# Reading a nanobody interface, swap by swap

The starting design is a 119-residue nanobody modelled against the loops and helices of a MIP18 family-like domain-containing protein from the Patescibacteria group.

Target sequence: MSPKKKSLEDQIRTKLKLVLDPELGVSILDLGLIYEIVTDKEGVCLITMTLTTIGCPLFAQIQKEVEDRVMEIPAINEVKIELTFDPPWTIDKMTEEAKIQLGLD

Starting design: EVQLVESGGGVVQPGGSLRLSCAASGFTIRDRILYWYRQAAGIERELIASINPNDITTYVDSVKGRFTISRDNSENTMYLQMNSLRAEDTGLYYCAALGVRNGQLVTYWGQGTLVTVSS

Modelled complex:
Amino acid sequence: MSPKKKSLEDQIRTKLKLVLDPELGVSILDLGLIYEIVTDKEGVCLITMTLTTIGCPLFAQIQKEVEDRVMEIPAINEVKIELTFDPPWTIDKMTEEAKIQLGLD
Amino acid sequence: EVQLVESGGGVVQPGGSLRLSCAASGFTIRDRILYWYRQAAGIERELIASINPNDITTYVDSVKGRFTISRDNSENTMYLQMNSLRAEDTGLYYCAALGVRNGQLVTYWGQGTLVTVSS
Repeated sequence: MSPKKKSLEDQIRTKLKLVLDPELGVSILDLGLIYEIVTDKEGVCLITMTLTTIGCPLFAQIQKEVEDRVMEIPAINEVKIELTFDPPWTIDKMTEEAKIQLGLD
Repeated sequence: EVQLVESGGGVVQPGGSLRLSCAASGFTIRDRILYWYRQAAGIERELIASINPNDITTYVDSVKGRFTISRDNSENTMYLQMNSLRAEDTGLYYCAALGVRNGQLVTYWGQGTLVTVSS
């Protein structure tokens, strides 16, 4: 039995699961940092995301890893990342597994 | 009241060692992510080491192999063992703990302990 073909967004989310927050050690997807993923027919991917805290050096590291991982997908030709703090991130955006891993339950 | 109190800073020659302590009160460190940061004059505070509840540690490259973060849950105290100290390690060292307040992640900070590496 072959699994159904994943959507482009599902493929992107699979890559984002591999990108860890350097301070928390949990994927940015499981932290709930990804607010929106939009792709177009030209293979441009816009990712709207946030941070749990404001830290420019750590965001640059996350941004590079997001770009590198998502560019592994053959249909993607360019990744753009938009940082936002509206709405503010809260711990309720985390998966329950992430909360347990961080001792925040 | 959550408090973190660092101790063990001082003046040491290059190549020397220091052990910093961070005593916690008002919460139990067992289930928390704990951090050491440092801040040299004129530079932003830098995360240098972390330890999570499963004792998984991380270090920035500049301290790997020289610094070791650890904790003693029975004493509610975290440590930073600093070996092979260099002049660039001079700065104010803060311990920190990850917490939650009003549905938000917060960082609880200590006051800092000064480490001076000079000949």

Residues are numbered sequentially along each chain, not by an antibody scheme. The binder's Tyr35, Tyr37 and Leu47 gather around target Glu23. Its third binding loop, CDR3, covers nonpolar target residues including Leu24, Trp89 and Ile91.

All structures and binding effects here are computed, not measured. Each trial compares a variant with the parent sequence, the best design up to that point.

## Trial 1: L98P+Q104S

In CDR3, Leu98 rests against target Leu24, and Gln104 hydrogen-bonds to the backbone of target Trp89. What's the binding outcome of L98P+Q104S?

Result: A predicted reduction, so the parent sequence stays. The variant has no reliable placement on the target. Proline may distort the loop and serine may be too short for the hydrogen bond, but their effects cannot be separated.

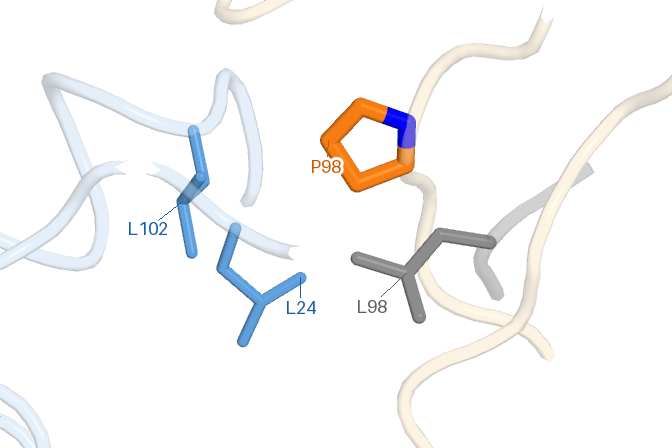
L98P with target Leu24 and Leu102, showing the old side chain in gray, the new in orange and target residues in blue. Dashes in these pictures mark polar contacts in a single prediction; a bond that most other predictions lack is treated as absent in the text.

## Trial 2: I33M+V100W

Ile33 in CDR1 touches target Leu24 and Leu102, while Val100 in CDR3 touches target Ile91 and Leu104. Does I33M+V100W weaken or strengthen binding?

Result: It weakens predicted binding, and neither swap is kept. How this variant sits is uncertain. Either longer side chain could crowd its nonpolar neighbours.

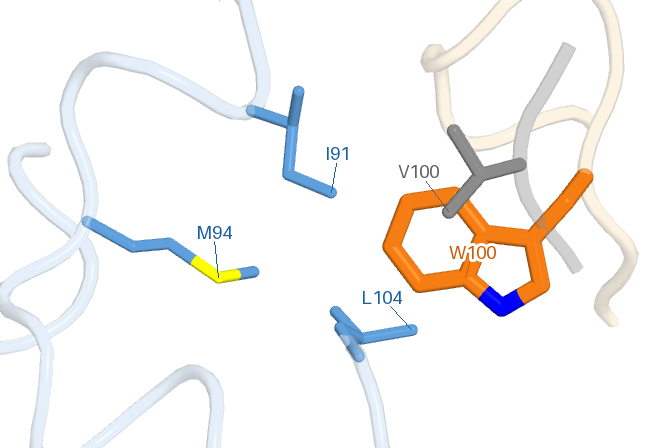
V100W with target Ile91, Met94 and Leu104.

## Trial 3: L105W

Leu105 in CDR3 nestles among target Thr52, Trp89 and Ile91. Claim: the L105W variant and the parent sequence bind about equally. True or false?

Result: False; the variant is predicted to bind worse, so leucine stays. No dependable arrangement emerges. Tryptophan is also hydrophobic, but its broad, rigid rings probably fit this space poorly.

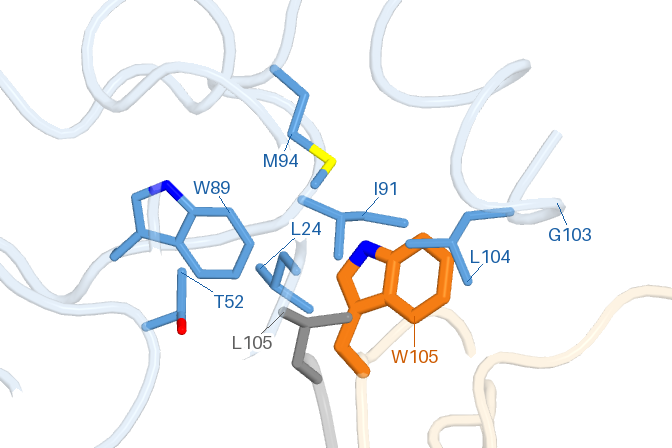
L105W laid onto the earlier design's pose, with target Leu24, Thr52, Trp89, Ile91, Met94, Gly103 and Leu104.

## Trial 4: P53I

Pro53 in CDR2 only grazes target Gln101. Before P53I goes on the order sheet, does it hurt binding?

Result: No, it is predicted to help, and it joins the parent sequence. Ile53 brushes target Ile100, Gln101 and Gly103, and binder Leu105 gains contact with target Leu24. Isoleucine's own contacts are light, so the benefit may come partly from a subtle resettling of the binder.

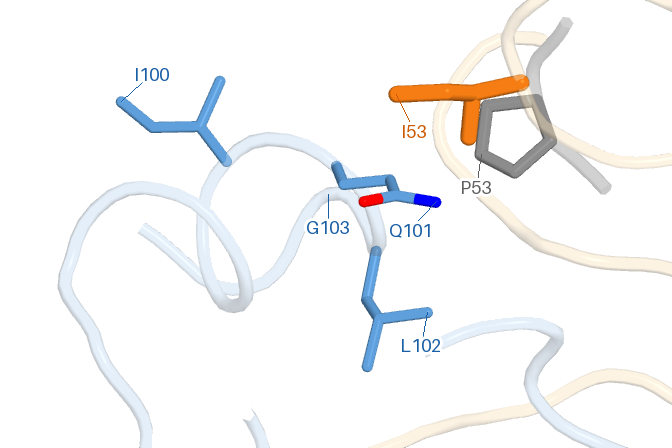
P53I with target Ile100, Gln101, Leu102 and Gly103.

## Trial 5: T107F

Thr107 in CDR3 makes no consistent contact with the target. Would one anticipate the T107F variant to bind less well than the parent sequence?

Result: No; better binding is predicted, and the swap is carried forward. Phe107 lies against target Glu23 and Ile54. Its ring apparently spans a gap that threonine cannot, burying more surface.

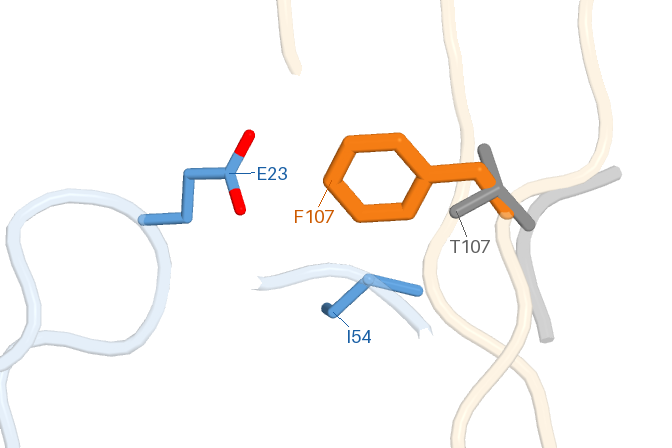
T107F with target Glu23 and Ile54.

## Trial 6: L105N

Binder Leu105 now touches target Leu24, Thr52, Ile54, Trp89, Ile91 and Met94. What is your verdict on L105N: a help, a hindrance or neither?

Result: A large hindrance to predicted binding, so leucine remains. The variant cannot be placed with confidence. Asparagine is close to leucine in size, but its amide would likely give up water without finding enough polar partners in this greasy pocket.

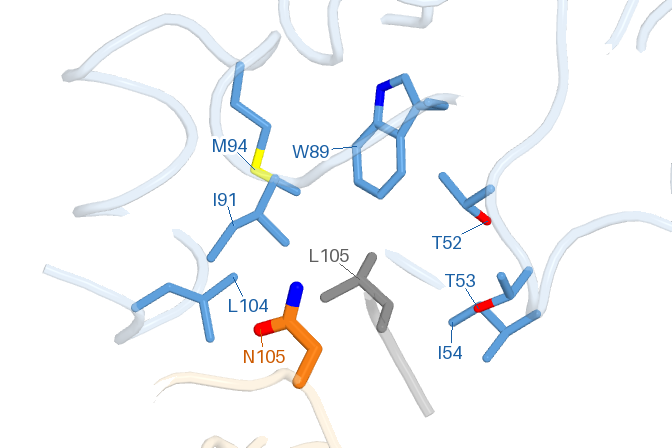
L105N laid onto the earlier design's pose, with target Thr52, Thr53, Ile54, Trp89, Ile91, Met94 and Leu104.

## Trial 7: Y35I

Tyr35 in CDR1 leans on target Glu23 and hydrogen-bonds to its backbone. What's the binding outcome of Y35I?

Result: A large predicted reduction, and tyrosine is retained. The new contacts are unresolved. Isoleucine has neither the hydroxyl nor the reach of tyrosine, so losing the hydrogen bond and ring contact is a plausible cause.

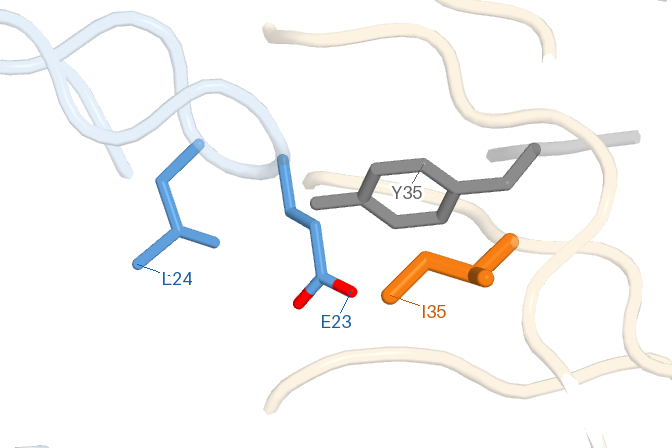
Y35I with target Glu23 and Leu24.

## Trial 8: V106R

Val106 in CDR3 skims target Ile54. Does V106R weaken or strengthen binding?

Result: It weakens computed binding and is dropped. Arg106 finds no lasting partner on the target. The loss of such a faint contact does not readily explain the decline.

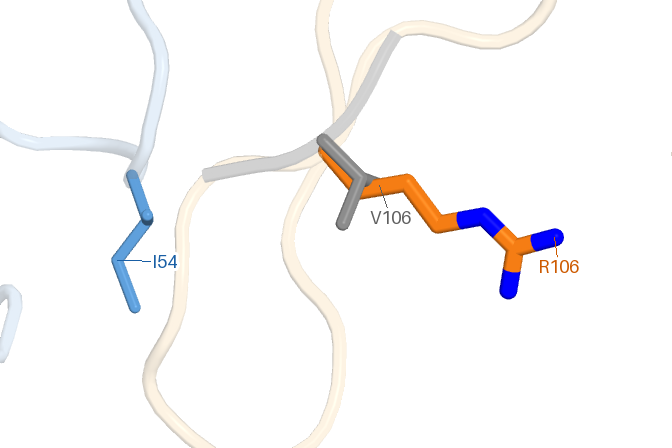
V106R with target Ile54.

## Trial 9: L98Y

Binder Leu98 sits against target Leu24. Claim: the L98Y variant and the parent sequence bind about equally. True or false?

Result: False; the variant is predicted to bind far worse and is set aside. It settles into no convincing position. The site probably suits a compact, branched hydrocarbon better than a long ring with a polar tip.

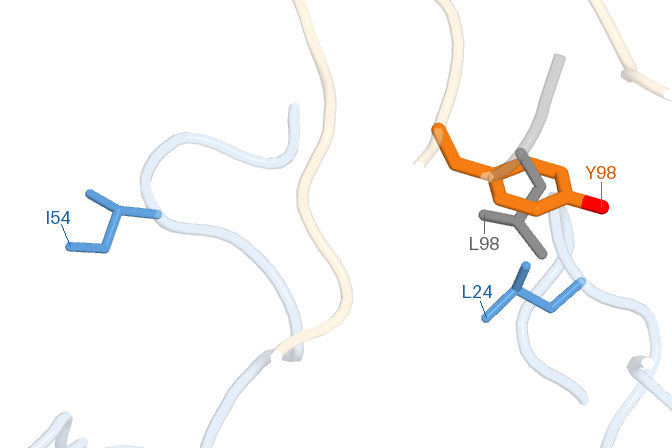
L98Y with target Leu24 and Ile54.

## Trial 10: L105V

Binder Leu105 still occupies the pocket that includes target Leu24, Trp89 and Ile91. Before L105V is ordered, does it hurt binding?

Result: Yes, predicted binding suffers greatly, and the parent sequence stands. The bound geometry is unclear. Valine is nonpolar but shorter, which suggests, alongside the tryptophan and asparagine trials, that this pocket selects for shape as well as hydrophobicity.

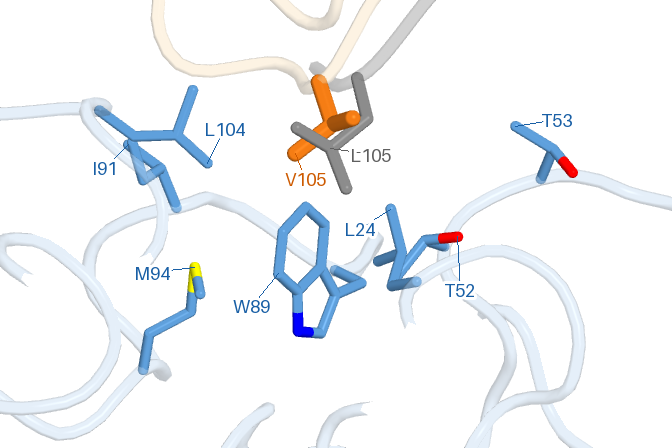
L105V with target Leu24, Thr52, Thr53, Trp89, Ile91, Met94 and Leu104.

## Trial 11: I33V+G103K

Binder Ile33 now touches target Leu102, and Gly103 in CDR3 shares a backbone-to-backbone hydrogen bond with target Ile91. Would one expect I33V+G103K to bind less well than the parent sequence?

Result: No; better binding is expected, and both swaps are kept. Val33 still meets target Leu102, which binder Leu98 now reaches too. Lys103 preserves the backbone bond, lies along target Thr90 and Asp92, and forms a salt bridge with that aspartate. The charge pairing is an attractive explanation, but neither swap is tested alone.

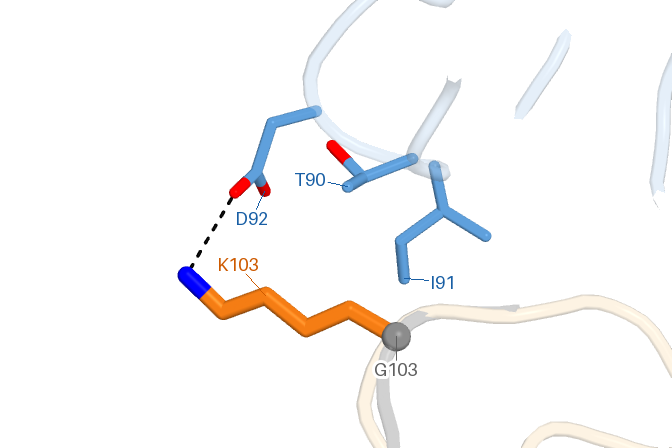
G103K with target Thr90, Ile91 and Asp92.

## Trial 12: D31G

Asp31 in CDR1 makes only glancing contact with target Gly103. Is D31G a help, a hindrance or neither?

Result: Neither, really; predicted binding is about the same, and aspartate stays. Gly31 makes the same faint contact, so this side chain probably contributes little.

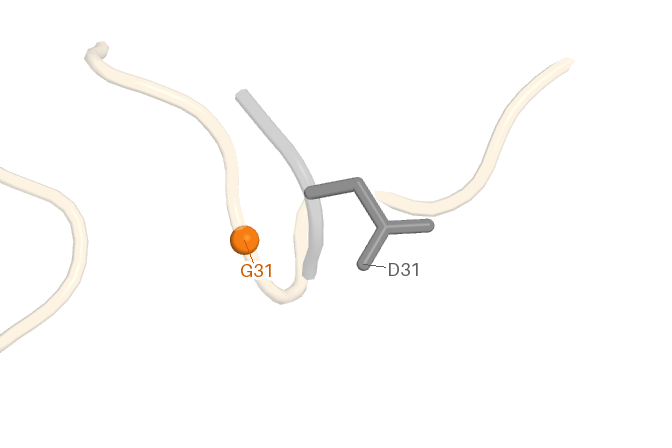
D31G, with no target residue close enough to be drawn.

## Trial 13: L98E+L105T

Binder Leu98 touches target Leu24 and Leu102. Binder Leu105 fills its pocket and has a backbone hydrogen bond to target Thr53. What's the binding outcome of L98E+L105T?

Result: A large predicted reduction, so both leucines remain. No trustworthy pose is found. A charge and a small polar group both seem ill suited to this nonpolar surface, though their shares of the loss are unknown.

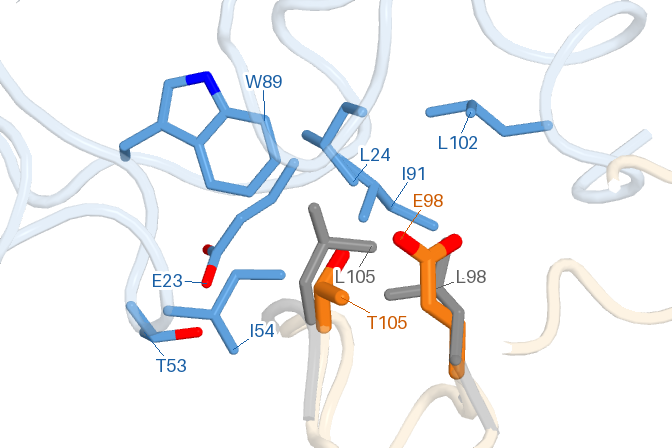
L98E+L105T laid onto the earlier design's pose, with target Glu23, Leu24, Thr53, Ile54, Trp89, Ile91 and Leu102.

## Trial 14: D31N+V100A

Binder Asp31 grazes target Gly103, and binder Val100 rests on target Ile91 and Leu104. Does D31N+V100A weaken or strengthen binding?

Result: Neither; predicted binding is steady, and the parent sequence is unchanged. Asn31 still grazes target Gly103, while Ala100 only just reaches valine's partners. Unless the swaps offset each other, close packing at binder position 100 appears dispensable.

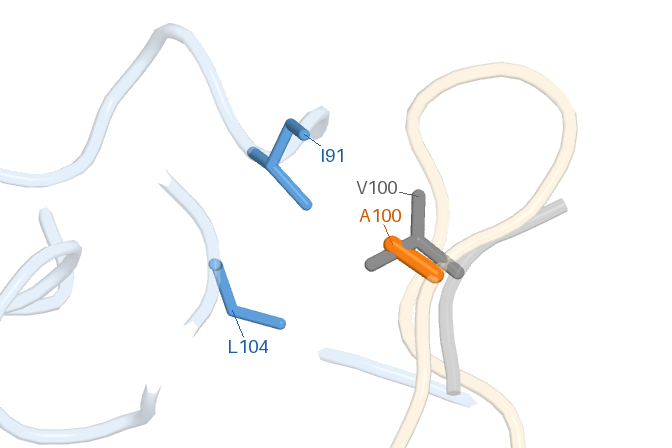
V100A with target Ile91 and Leu104.

## Trial 15: V100Y

The parent sequence still holds Val100 against target Ile91 and Leu104. Claim: the V100Y variant binds about equally well. True or false?

Result: False; modelled binding is worse, and valine stays. Tyr100 touches the same partners, but target Thr53 loses both its contact with binder Gln104 and its backbone hydrogen bond with binder Leu105. The bulky ring may nudge the rest of CDR3 out of place.

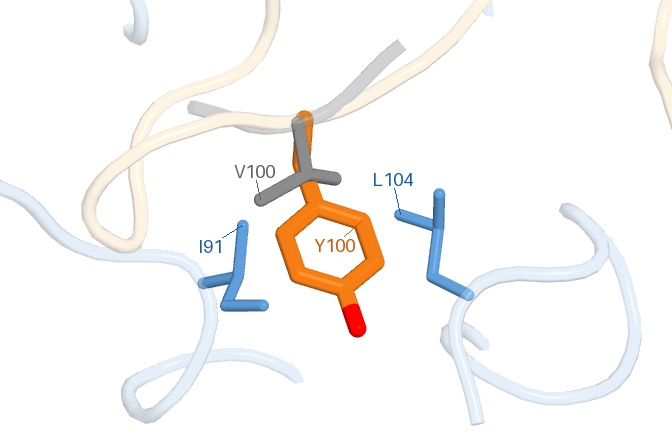
V100Y with target Ile91 and Leu104.

## Trial 16: L98G

Binder Leu98 bridges target Leu24 and Leu102. Before L98G joins the order sheet, does it hurt binding?

Result: Yes, predicted binding suffers badly, and the swap is discarded. The variant's placement is in doubt. Glycine likely leaves a cavity and loosens the loop, so too little side chain seems to be a problem here, just as too much is.

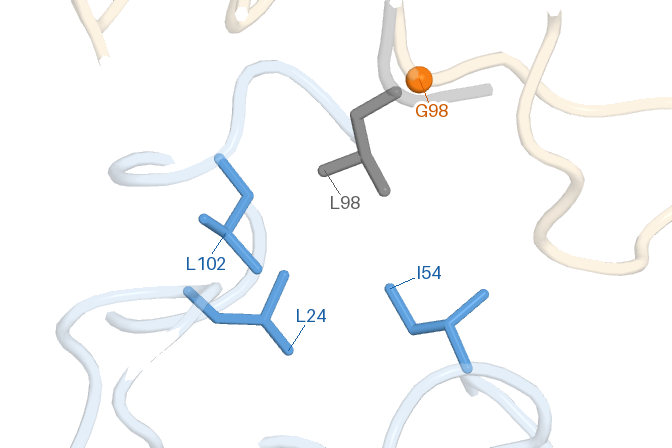
L98G laid onto the earlier design's pose, with target Leu24, Ile54 and Leu102.

## Trial 17: K103W+Q104Y

Binder Lys103 touches target Thr90, pairs with Asp92 and bonds to the Ile91 backbone. Binder Gln104 touches target Thr53 and hydrogen-bonds to the Trp89 backbone. Would one anticipate K103W+Q104Y to bind less well than the parent sequence?

Result: Yes, far weaker binding is predicted, and neither swap is adopted. Trp103 keeps the backbone bond and covers target Thr90, Ile91 and Asp92, but the salt bridge is gone. Tyr104 trades glutamine's contacts for one with target Thr90. Binder Leu105 also loses target Leu24, Ile54 and its bond to Thr53. Aromatic bulk seems a poor substitute for these polar links, though neither swap can be singled out.

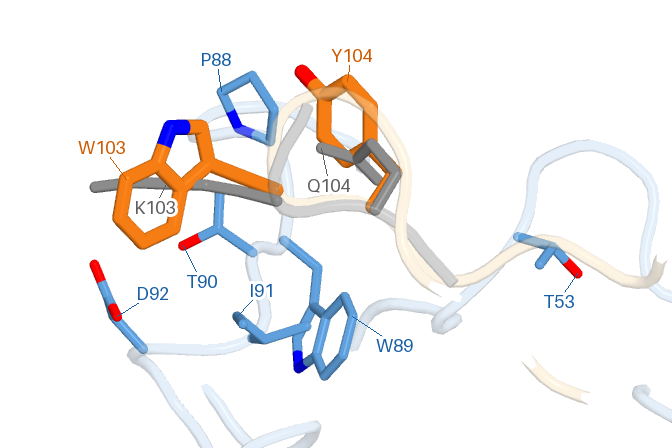
K103W+Q104Y with target Thr53, Pro88, Trp89, Thr90, Ile91 and Asp92.

## The design with I33V+P53I+G103K+T107F

The best design in the series is the trial 11 variant: EVQLVESGGGVVQPGGSLRLSCAASGFTIRDRVLYWYRQAAGIERELIASININDITTYVDSVKGRFTISRDNSENTMYLQMNSLRAEDTGLYYCAALGVRNKQLVFYWGQGTLVTVSS

It is predicted to bind far better than the starting design, and its interface is modelled with moderate confidence.

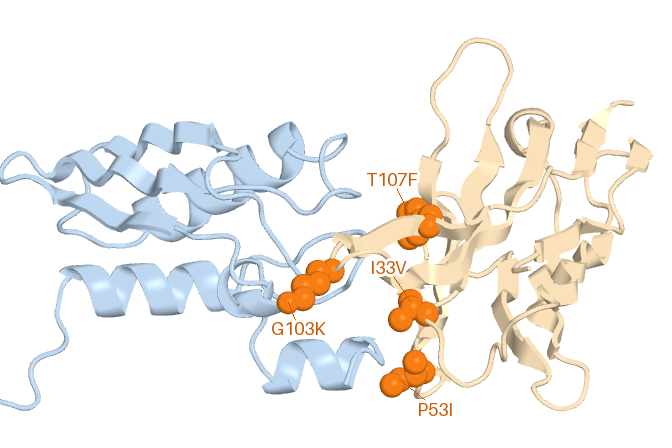
The whole final complex, with the target pale blue, the binder pale orange and side chains that differ from the start as orange spheres.

## What this target wants from a binder

The predictions favor a closely fitted nonpolar core: binder Leu98 against target Leu24 and Leu102, and binder Leu105 among target Leu24, Thr52, Ile54, Trp89 and Ile91. Every variant that replaces either leucine fares worse, whether the substitute is larger, smaller or more polar.

Around target Glu23, they favor a hydrogen-bonding tyrosine at binder position 35 and a phenylalanine at 107. Framework Tyr37 and Leu47 also contact that glutamate but are untested. Elsewhere on the binder, isoleucine is preferred to proline at 53, and Val33 and Lys103 are favored as a pair, with the lysine facing target Asp92. Binder Gln104 supplies a hydrogen bond to the target backbone, though its own contribution is never isolated.

Binder position 31 appears tolerant, and position 100 seems to suit small nonpolar side chains. The predictions discourage large rings at 100, arginine at 106, and aromatic residues at 103 and 104 together.